# Designing a minibinder for an HTH arsR-type domain-containing protein

The target is an HTH arsR-type domain-containing protein from Bacillota.

Target sequence: MNETEILETLVEEFKALGDKTRLRIISLIRNQELCVCDLTEVLEISQPGVSQHMRRLRQSGLVKERRGGQWTYYSLNDENPFMEIILPLIPVIQEDEKRLQEFREGKEKARRMLNEC

Starting binder: SITAEEFKAAFEAIPDSDLAEFARQLIQEGSEEAGEEPTEEEMQAMVRLHMPMFKAVYLKILAKMQQ

Here is the predicted structure of the unmutated complex.
Amino acid sequence: MNETEILETLVEEFKALGDKTRLRIISLIRNQELCVCDLTEVLEISQPGVSQHMRRLRQSGLVKERRGGQWTYYSLNDENPFMEIILPLIPVIQEDEKRLQEFREGKEKARRMLNEC
Amino acid sequence: SITAEEFKAAFEAIPDSDLAEFARQLIQEGSEEAGEEPTEEEMQAMVRLHMPMFKAVYLKILAKMQQ
Repeated sequence: MNETEILETLVEEFKALGDKTRLRIISLIRNQELCVCDLTEVLEISQPGVSQHMRRLRQSGLVKERRGGQWTYYSLNDENPFMEIILPLIPVIQEDEKRLQEFREGKEKARRMLNEC
Repeated sequence: SITAEEFKAAFEAIPDSDLAEFARQLIQEGSEEAGEEPTEEEMQAMVRLHMPMFKAVYLKILAKMQQ
């Protein structure tokens, strides 16, 4: 691993964080996996828009994806030393966290109603 | 487009004003990739956020490579 390769990687990582929406995504998934539907609801952007952001973050090595049945889940790449260094400096966005909690509570209630059938 | 040498030179430039200008360029490029144009208020907030990230990365990754 040479200095040029490290610097090129750092440039791409910082460019991936050079967007308001991608910073919100990093903050939202810091402690949990989220699917595209969670992100579209909280961020109020289209599903293709979320997918494009997630592709950029994944290409930079900042996030991972996992298939869980028919859904794709996104989490931080906790093996990336860049992410470990910068994550404490990214604020928790209370408005986004509140929206996420409300959305997930609504999903849990709907799922329980369907299971009772 | 920002090269690896330009990125390294920005970290070695001491004045915060030079580093902030570099941060603006990175943020502009990142936002344009997303098809977004930040307002000046949003840009200033992102620069304030990125400055300590640059310094932390310099101390923990780049300075260690020189030693």

All structures and binding outcomes here are computed rather than measured.

## Step 1: F7V and K60M

Problem: How do the binder swaps F7V (helix 1) and K60M (helix 3) affect the starting design?

Solution: Predicted binding is weaker, so the start remains the parent, the best design so far. Binder Phe7 packs against target Leu10, Val11 and Phe14, while the smaller valine reaches only Val11. Met60 keeps lysine's contact with target Ile85, making the missing ring the likelier cause.

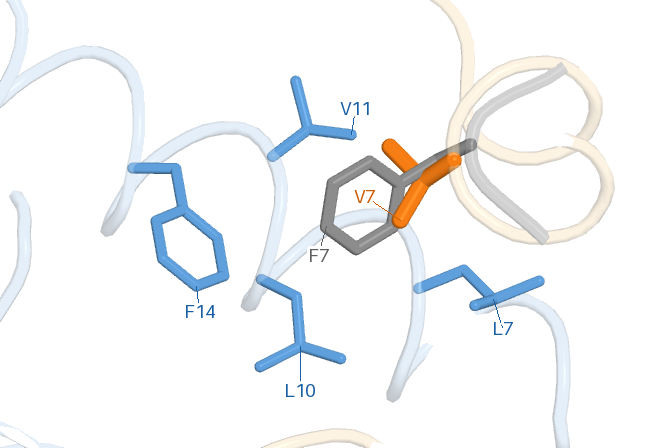
F7V beside target Leu7, Leu10, Val11 and Phe14, with the old side chain gray, the new orange and target residues blue. Here and below, any dashes link polar atoms that lie close in one sampled model; the discussion ignores those that don't recur across predictions.

## Step 2: F7Y and L62E

Problem: What follows from pairing F7Y with L62E in helix 3?

Solution: The variant is predicted to bind worse and is dropped. Binder Tyr7 still lies against target Val11 and Phe14, but Glu62 gives up leucine's contacts with target Leu7 and Leu10. A charge probably suits that nonpolar patch poorly.

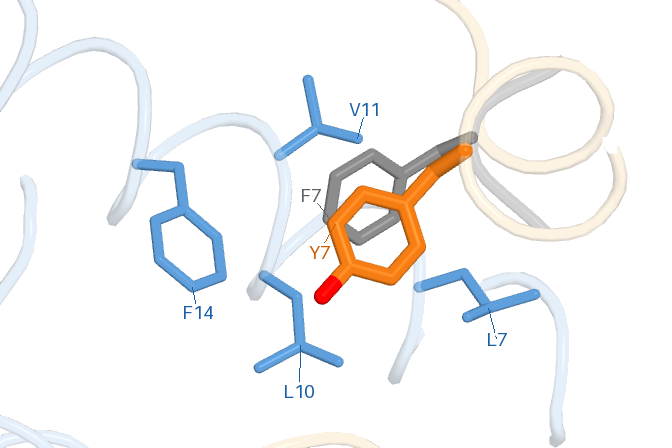
F7Y beside target Leu7, Leu10, Val11 and Phe14.

## Step 3: E29D and V57L

Problem: How does the binder respond to E29D (helix 2) with V57L (helix 3)?

Solution: It comes out far behind in the prediction, with no reliable placement. In the parent, Glu29 forms a salt bridge with target Lys15, and Val57 nestles among target Leu10, Phe14 and Phe82. Aspartate may fall short, or leucine may crowd the site.

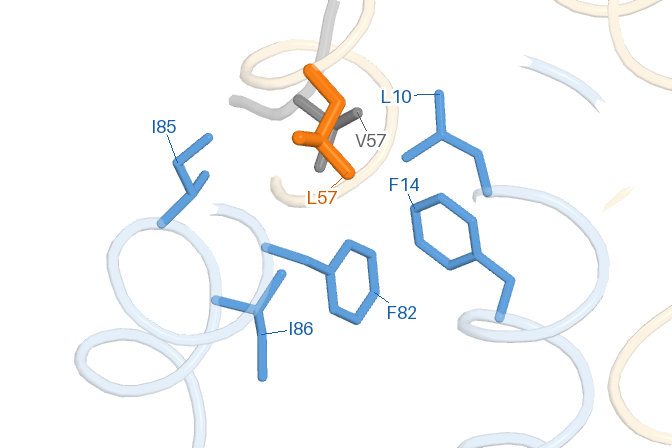
V57L among target Leu10, Phe14 and Phe82.

## Step 4: K8Q and E33I

Problem: What happens when K8Q (helix 1) and E33I (helix 2) each remove a charge?

Solution: Predicted binding is far weaker, and the complex is uncertain. The parent's Lys8 pairs with target Glu3, and its Glu33 with target Lys15 and Arg56. Neutral replacements cannot form those salt bridges, which may explain the loss.

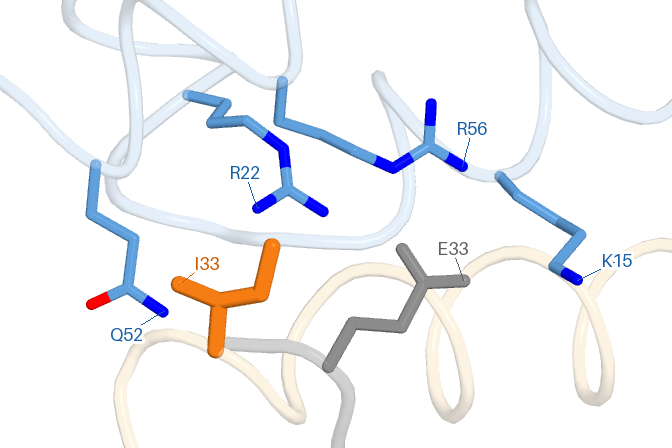
E33I overlaid on the parent's pose, near target Lys15, Arg22 and Arg56.

## Step 5: A4T, E42L and L62F

Problem: How does A4T in helix 1 fare alongside E42L and L62F in helix 3?

Solution: The combination is predicted to be very harmful, leaving no trustworthy structure. Leucine cannot replace binder Glu42's salt bridge to target Lys20. Binder Ala4 and Leu62 both meet target Leu7 in the parent, so added bulk there could also contribute.

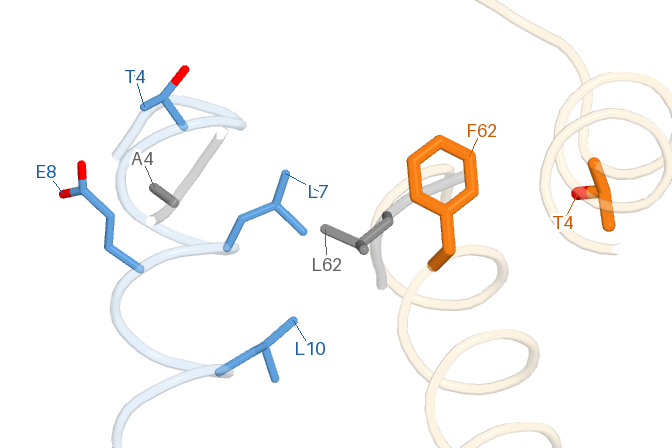
L62F and A4T near target Leu7 and Leu10.

## Step 6: S31R and V57W

Problem: What do the larger side chains of S31R (helix 2) and V57W do?

Solution: The modelled interface deteriorates sharply, and the parent stays. Binder Ser31 hydrogen-bonds to the backbone of target Gly18, whereas arginine only grazes that area. Trp57 keeps valine's partners and adds target Ile6 and Thr9, but the binder shifts. Either bulky residue may prevent a close fit.

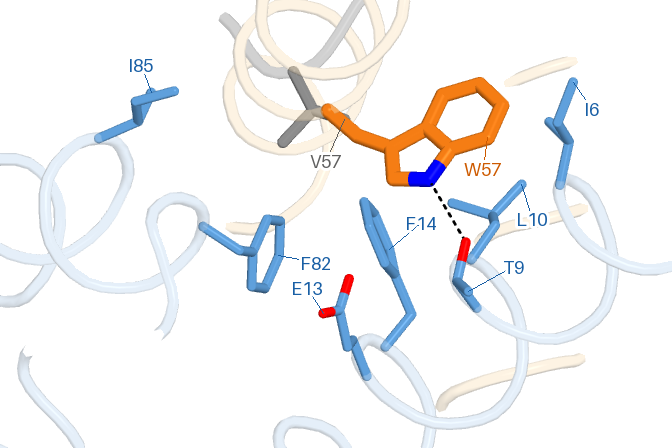
V57W among target Ile6, Thr9, Leu10, Phe14 and Phe82.

## Step 7: F7L and L26P

Problem: Where does F7L with L26P in helix 2 rank?

Solution: It comes out behind the parent in the prediction. Binder Leu7 holds none of phenylalanine's contacts, and binder Lys8 loses its bridge to target Glu3. Pro26 adds target Phe14 to leucine's Lys15 contact, though proline may strain the helix.

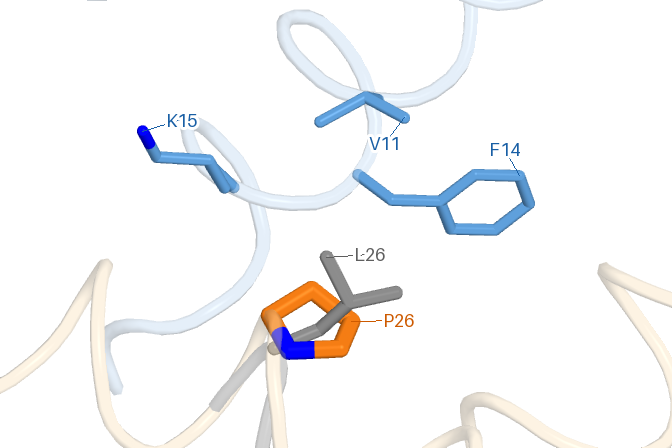
L26P beside target Val11, Phe14 and Lys15.

## Step 8: F7W, K8R and M53F

Problem: What results from F7W and K8R together with M53F in helix 3?

Solution: This variant is predicted to bind far worse and cannot be placed with confidence. The parent's flexible Met53 fits against target Phe14, Ile86 and Leu89. A rigid ring might fit poorly there, but the helix 1 swaps could equally be responsible.

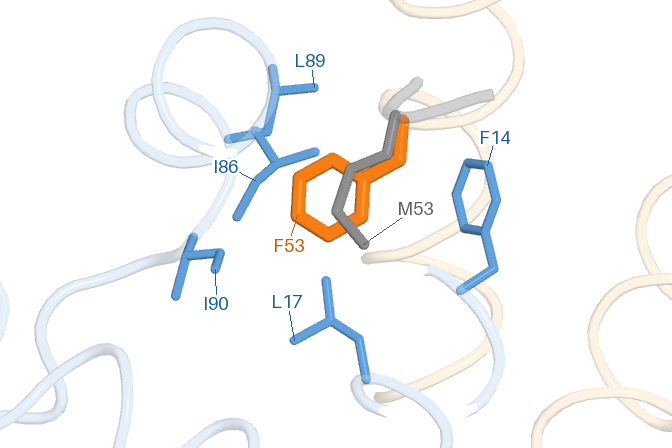
M53F among target Phe14, Ile86 and Leu89.

## Step 9: L26I and E33Q

Problem: What is the effect of L26I and E33Q, both in helix 2?

Solution: Predicted binding is stronger, and this becomes the parent. Binder Ile26 reaches target Phe14 as well as Lys15, and binder Met53 gains target Ile90. Gln33 rests against target Arg56 without glutamate's salt bridges. The added nonpolar packing may outweigh that loss and the contacts shed by helix 1.

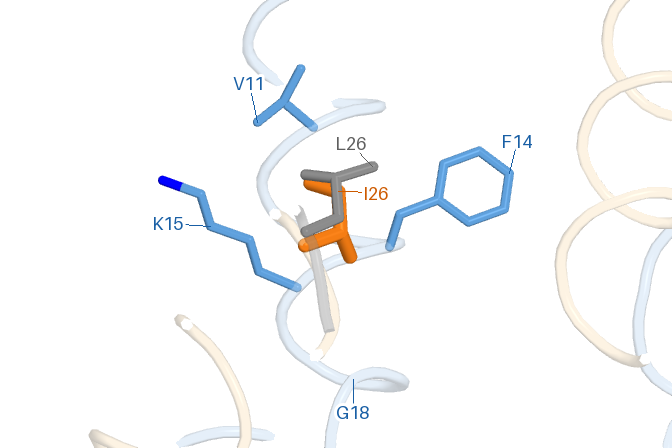
L26I beside target Phe14 and Lys15.

## Step 10: I26L, Q33E and I61M

Problem: What if the reversals I26L and Q33E accompany I61M in helix 3?

Solution: Predicted binding is much weaker, so none is kept. Binder Leu26 loses target Phe14, and Glu33 regains its bridge to target Arg56 while nearing the like-charged Glu12. Met61 presses on target Leu10, which isoleucine only brushes. I61M is suspect as the sole difference from the start, though the contacts do not explain so large a drop.

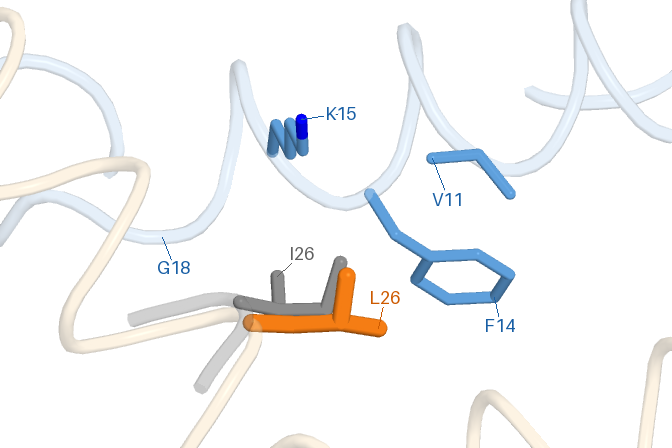
I26L beside target Phe14 and Lys15.

## Step 11: G30Q and I61W

Problem: How does G30Q in helix 2 work out with I61W?

Solution: The pair lands far behind in the prediction, with no dependable pose. The backbone of the parent's Gly30 hydrogen-bonds to target Arg22, perhaps leaving little room for a side chain. Tryptophan may also be too large beside target Leu10.

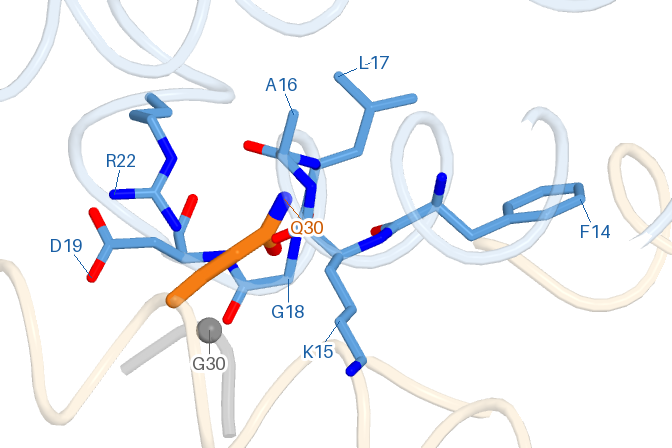
G30Q overlaid on the parent's pose, near target Gly18, Asp19 and Arg22.

## Step 12: Q33E and M51V

Problem: What does Q33E do in company with M51V in helix 3?

Solution: The modelled interface improves, and both swaps carry forward. Binder Glu33 turns glutamine's contact with target Arg56 into a salt bridge, plausibly a gain despite target Glu12 nearby. Neither methionine nor valine at binder position 51 steadily touches the target, so any contribution there is probably indirect.

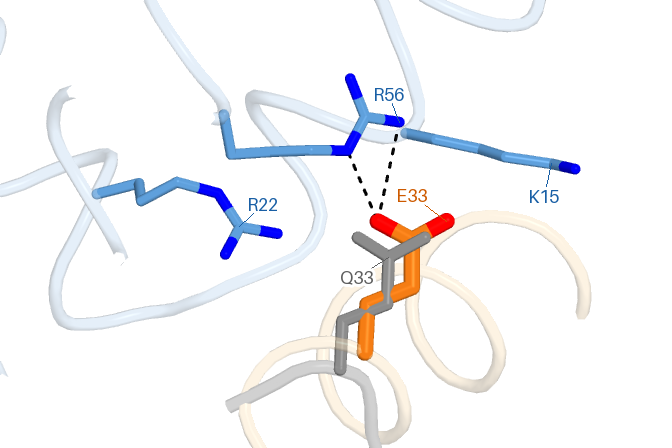
Q33E near target Lys15, Arg22 and Arg56.

## Step 13: G30Y and E33R

Problem: How does helix 2 take G30Y and E33R?

Solution: Together they are predicted to be very harmful, and the binder's position is unresolved. Arginine puts a positive charge where binder Glu33 pairs with target Arg56. Tyrosine, like glutamine earlier, may obstruct the close approach that binder Gly30 allows.

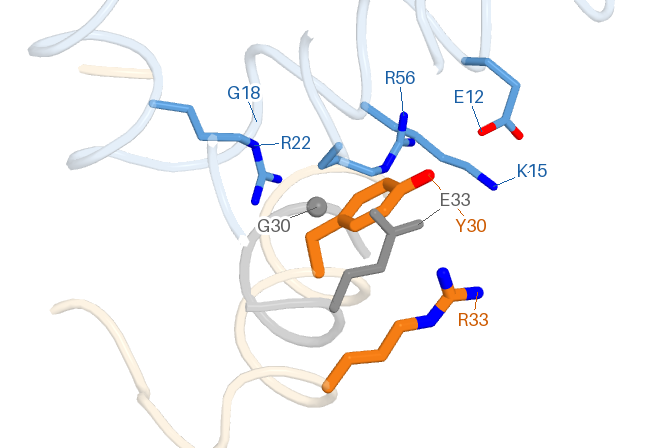
G30Y and E33R overlaid on the parent's pose, near target Gly18, Arg22 and Arg56.

## Step 14: I26L and K60H

Problem: How does I26L with K60H compare with the parent?

Solution: Predicted binding is about the same, and the parent stays. Binder Leu26 keeps isoleucine's contacts with target Phe14 and Lys15, and His60 keeps lysine's with target Ile85. Both positions appear to allow some variation.

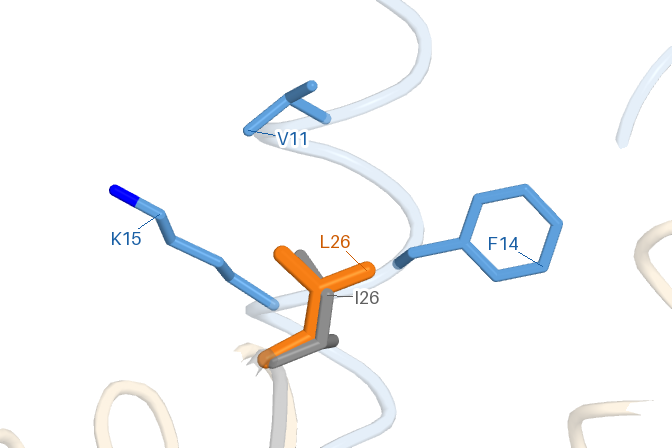
I26L beside target Val11, Phe14 and Lys15.

## Step 15: I26L, E36R and H50F

Problem: What happens when I26L joins E36R in the loop and H50F in helix 3?

Solution: The variant is predicted to bind better and becomes the parent. Binder Leu26 retains isoleucine's partners. Glu36 hydrogen-bonds to target Thr21 but sits near the negative Asp19, with which Arg36 forms a salt bridge. Phe50 trades histidine's hydrogen bond to the target's Leu17 backbone for packing against Phe14 as well as Leu17. Charge matching and nonpolar coverage could both contribute.

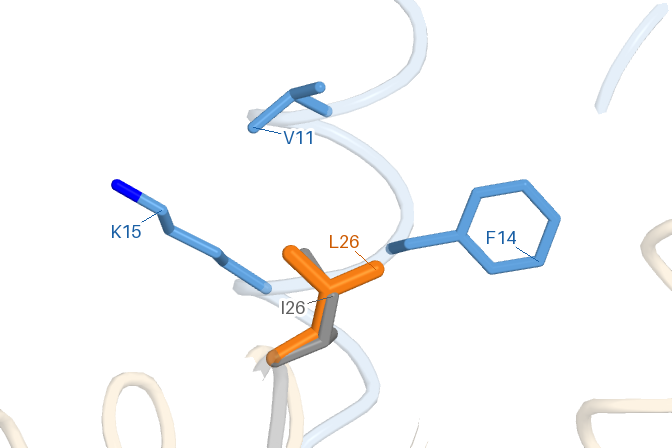
I26L near target Val11, Phe14 and Lys15.

## Step 16: R36E and K60Y

Problem: What comes of the reversal R36E combined with K60Y?

Solution: The pair is predicted to be harmless but no gain, so the parent stands. Binder Glu36 loses the bridge to target Asp19, while Tyr60 touches target Pro81 in addition to Ile85. Either these effects cancel, or the bridge matters little and H50F accounts for more of the previous gain.

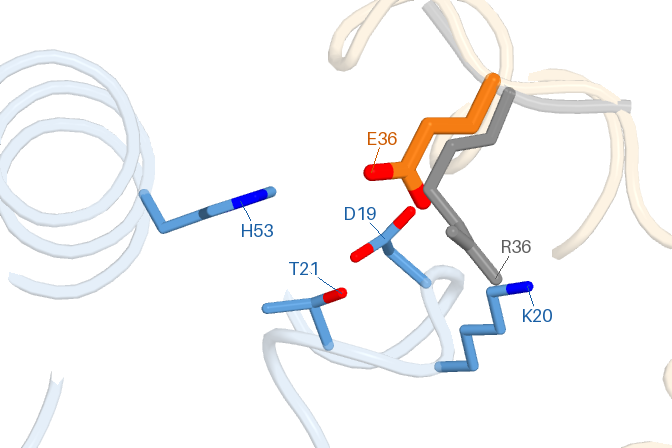
R36E near target Asp19, Lys20 and Thr21.

## Step 17: A34L and M46F

Problem: How do A34L (helix 2) and M46F (helix 3) fare?

Solution: Predicted binding is far weaker, with no convincing complex. The parent's Ala34 and Met46 both lie against target Asp19, and Met46 also meets target Leu23. There may be too little space around this target loop for bulkier or stiffer residues.

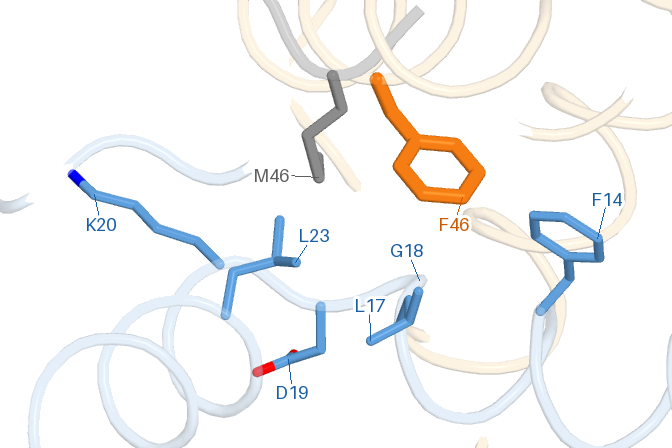
M46F near target Asp19, Lys20 and Leu23.

## What the target wants from a binder

The best design comes from step 15. It differs from the start by E36R, H50F and M51V, and is predicted to bind far better, with a confidently modelled interface.

Final binder: SITAEEFKAAFEAIPDSDLAEFARQLIQEGSEEAGREPTEEEMQAMVRLFVPMFKAVYLKILAKMQQ

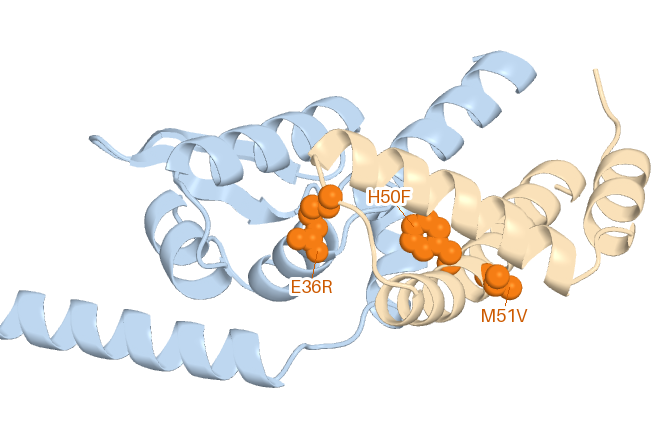
The final complex, with the target pale blue, the binder pale orange and side chains that differ from the start as orange spheres.

The predictions favor a nonpolar face around target Phe14, built from binder Leu26 or Ile26, Phe50, Met53, Phe54 and Val57. This face also covers target Leu10, Leu17, Phe82 and Ile86.

They favor complementary charges alongside it: binder Glu29 with target Lys15, binder Glu33 with target Arg22 and Arg56, and binder Glu42 with target Lys20. Binder Arg36 pairs with target Asp19 but may be dispensable, and binder position 60 accepts lysine, histidine or tyrosine.

Small residues appear preferred at binder Gly30, Ser31 and Ala34, facing target Gly18, Asp19 and Arg22. The predictions argue against enlarging these, adding bulk at binder positions 46, 53, 57 or 61, and replacing binder Phe7 or Leu62, although those two make no steady contact in the final model. Each caution rests on combined swaps, so the cost of any single one remains an inference.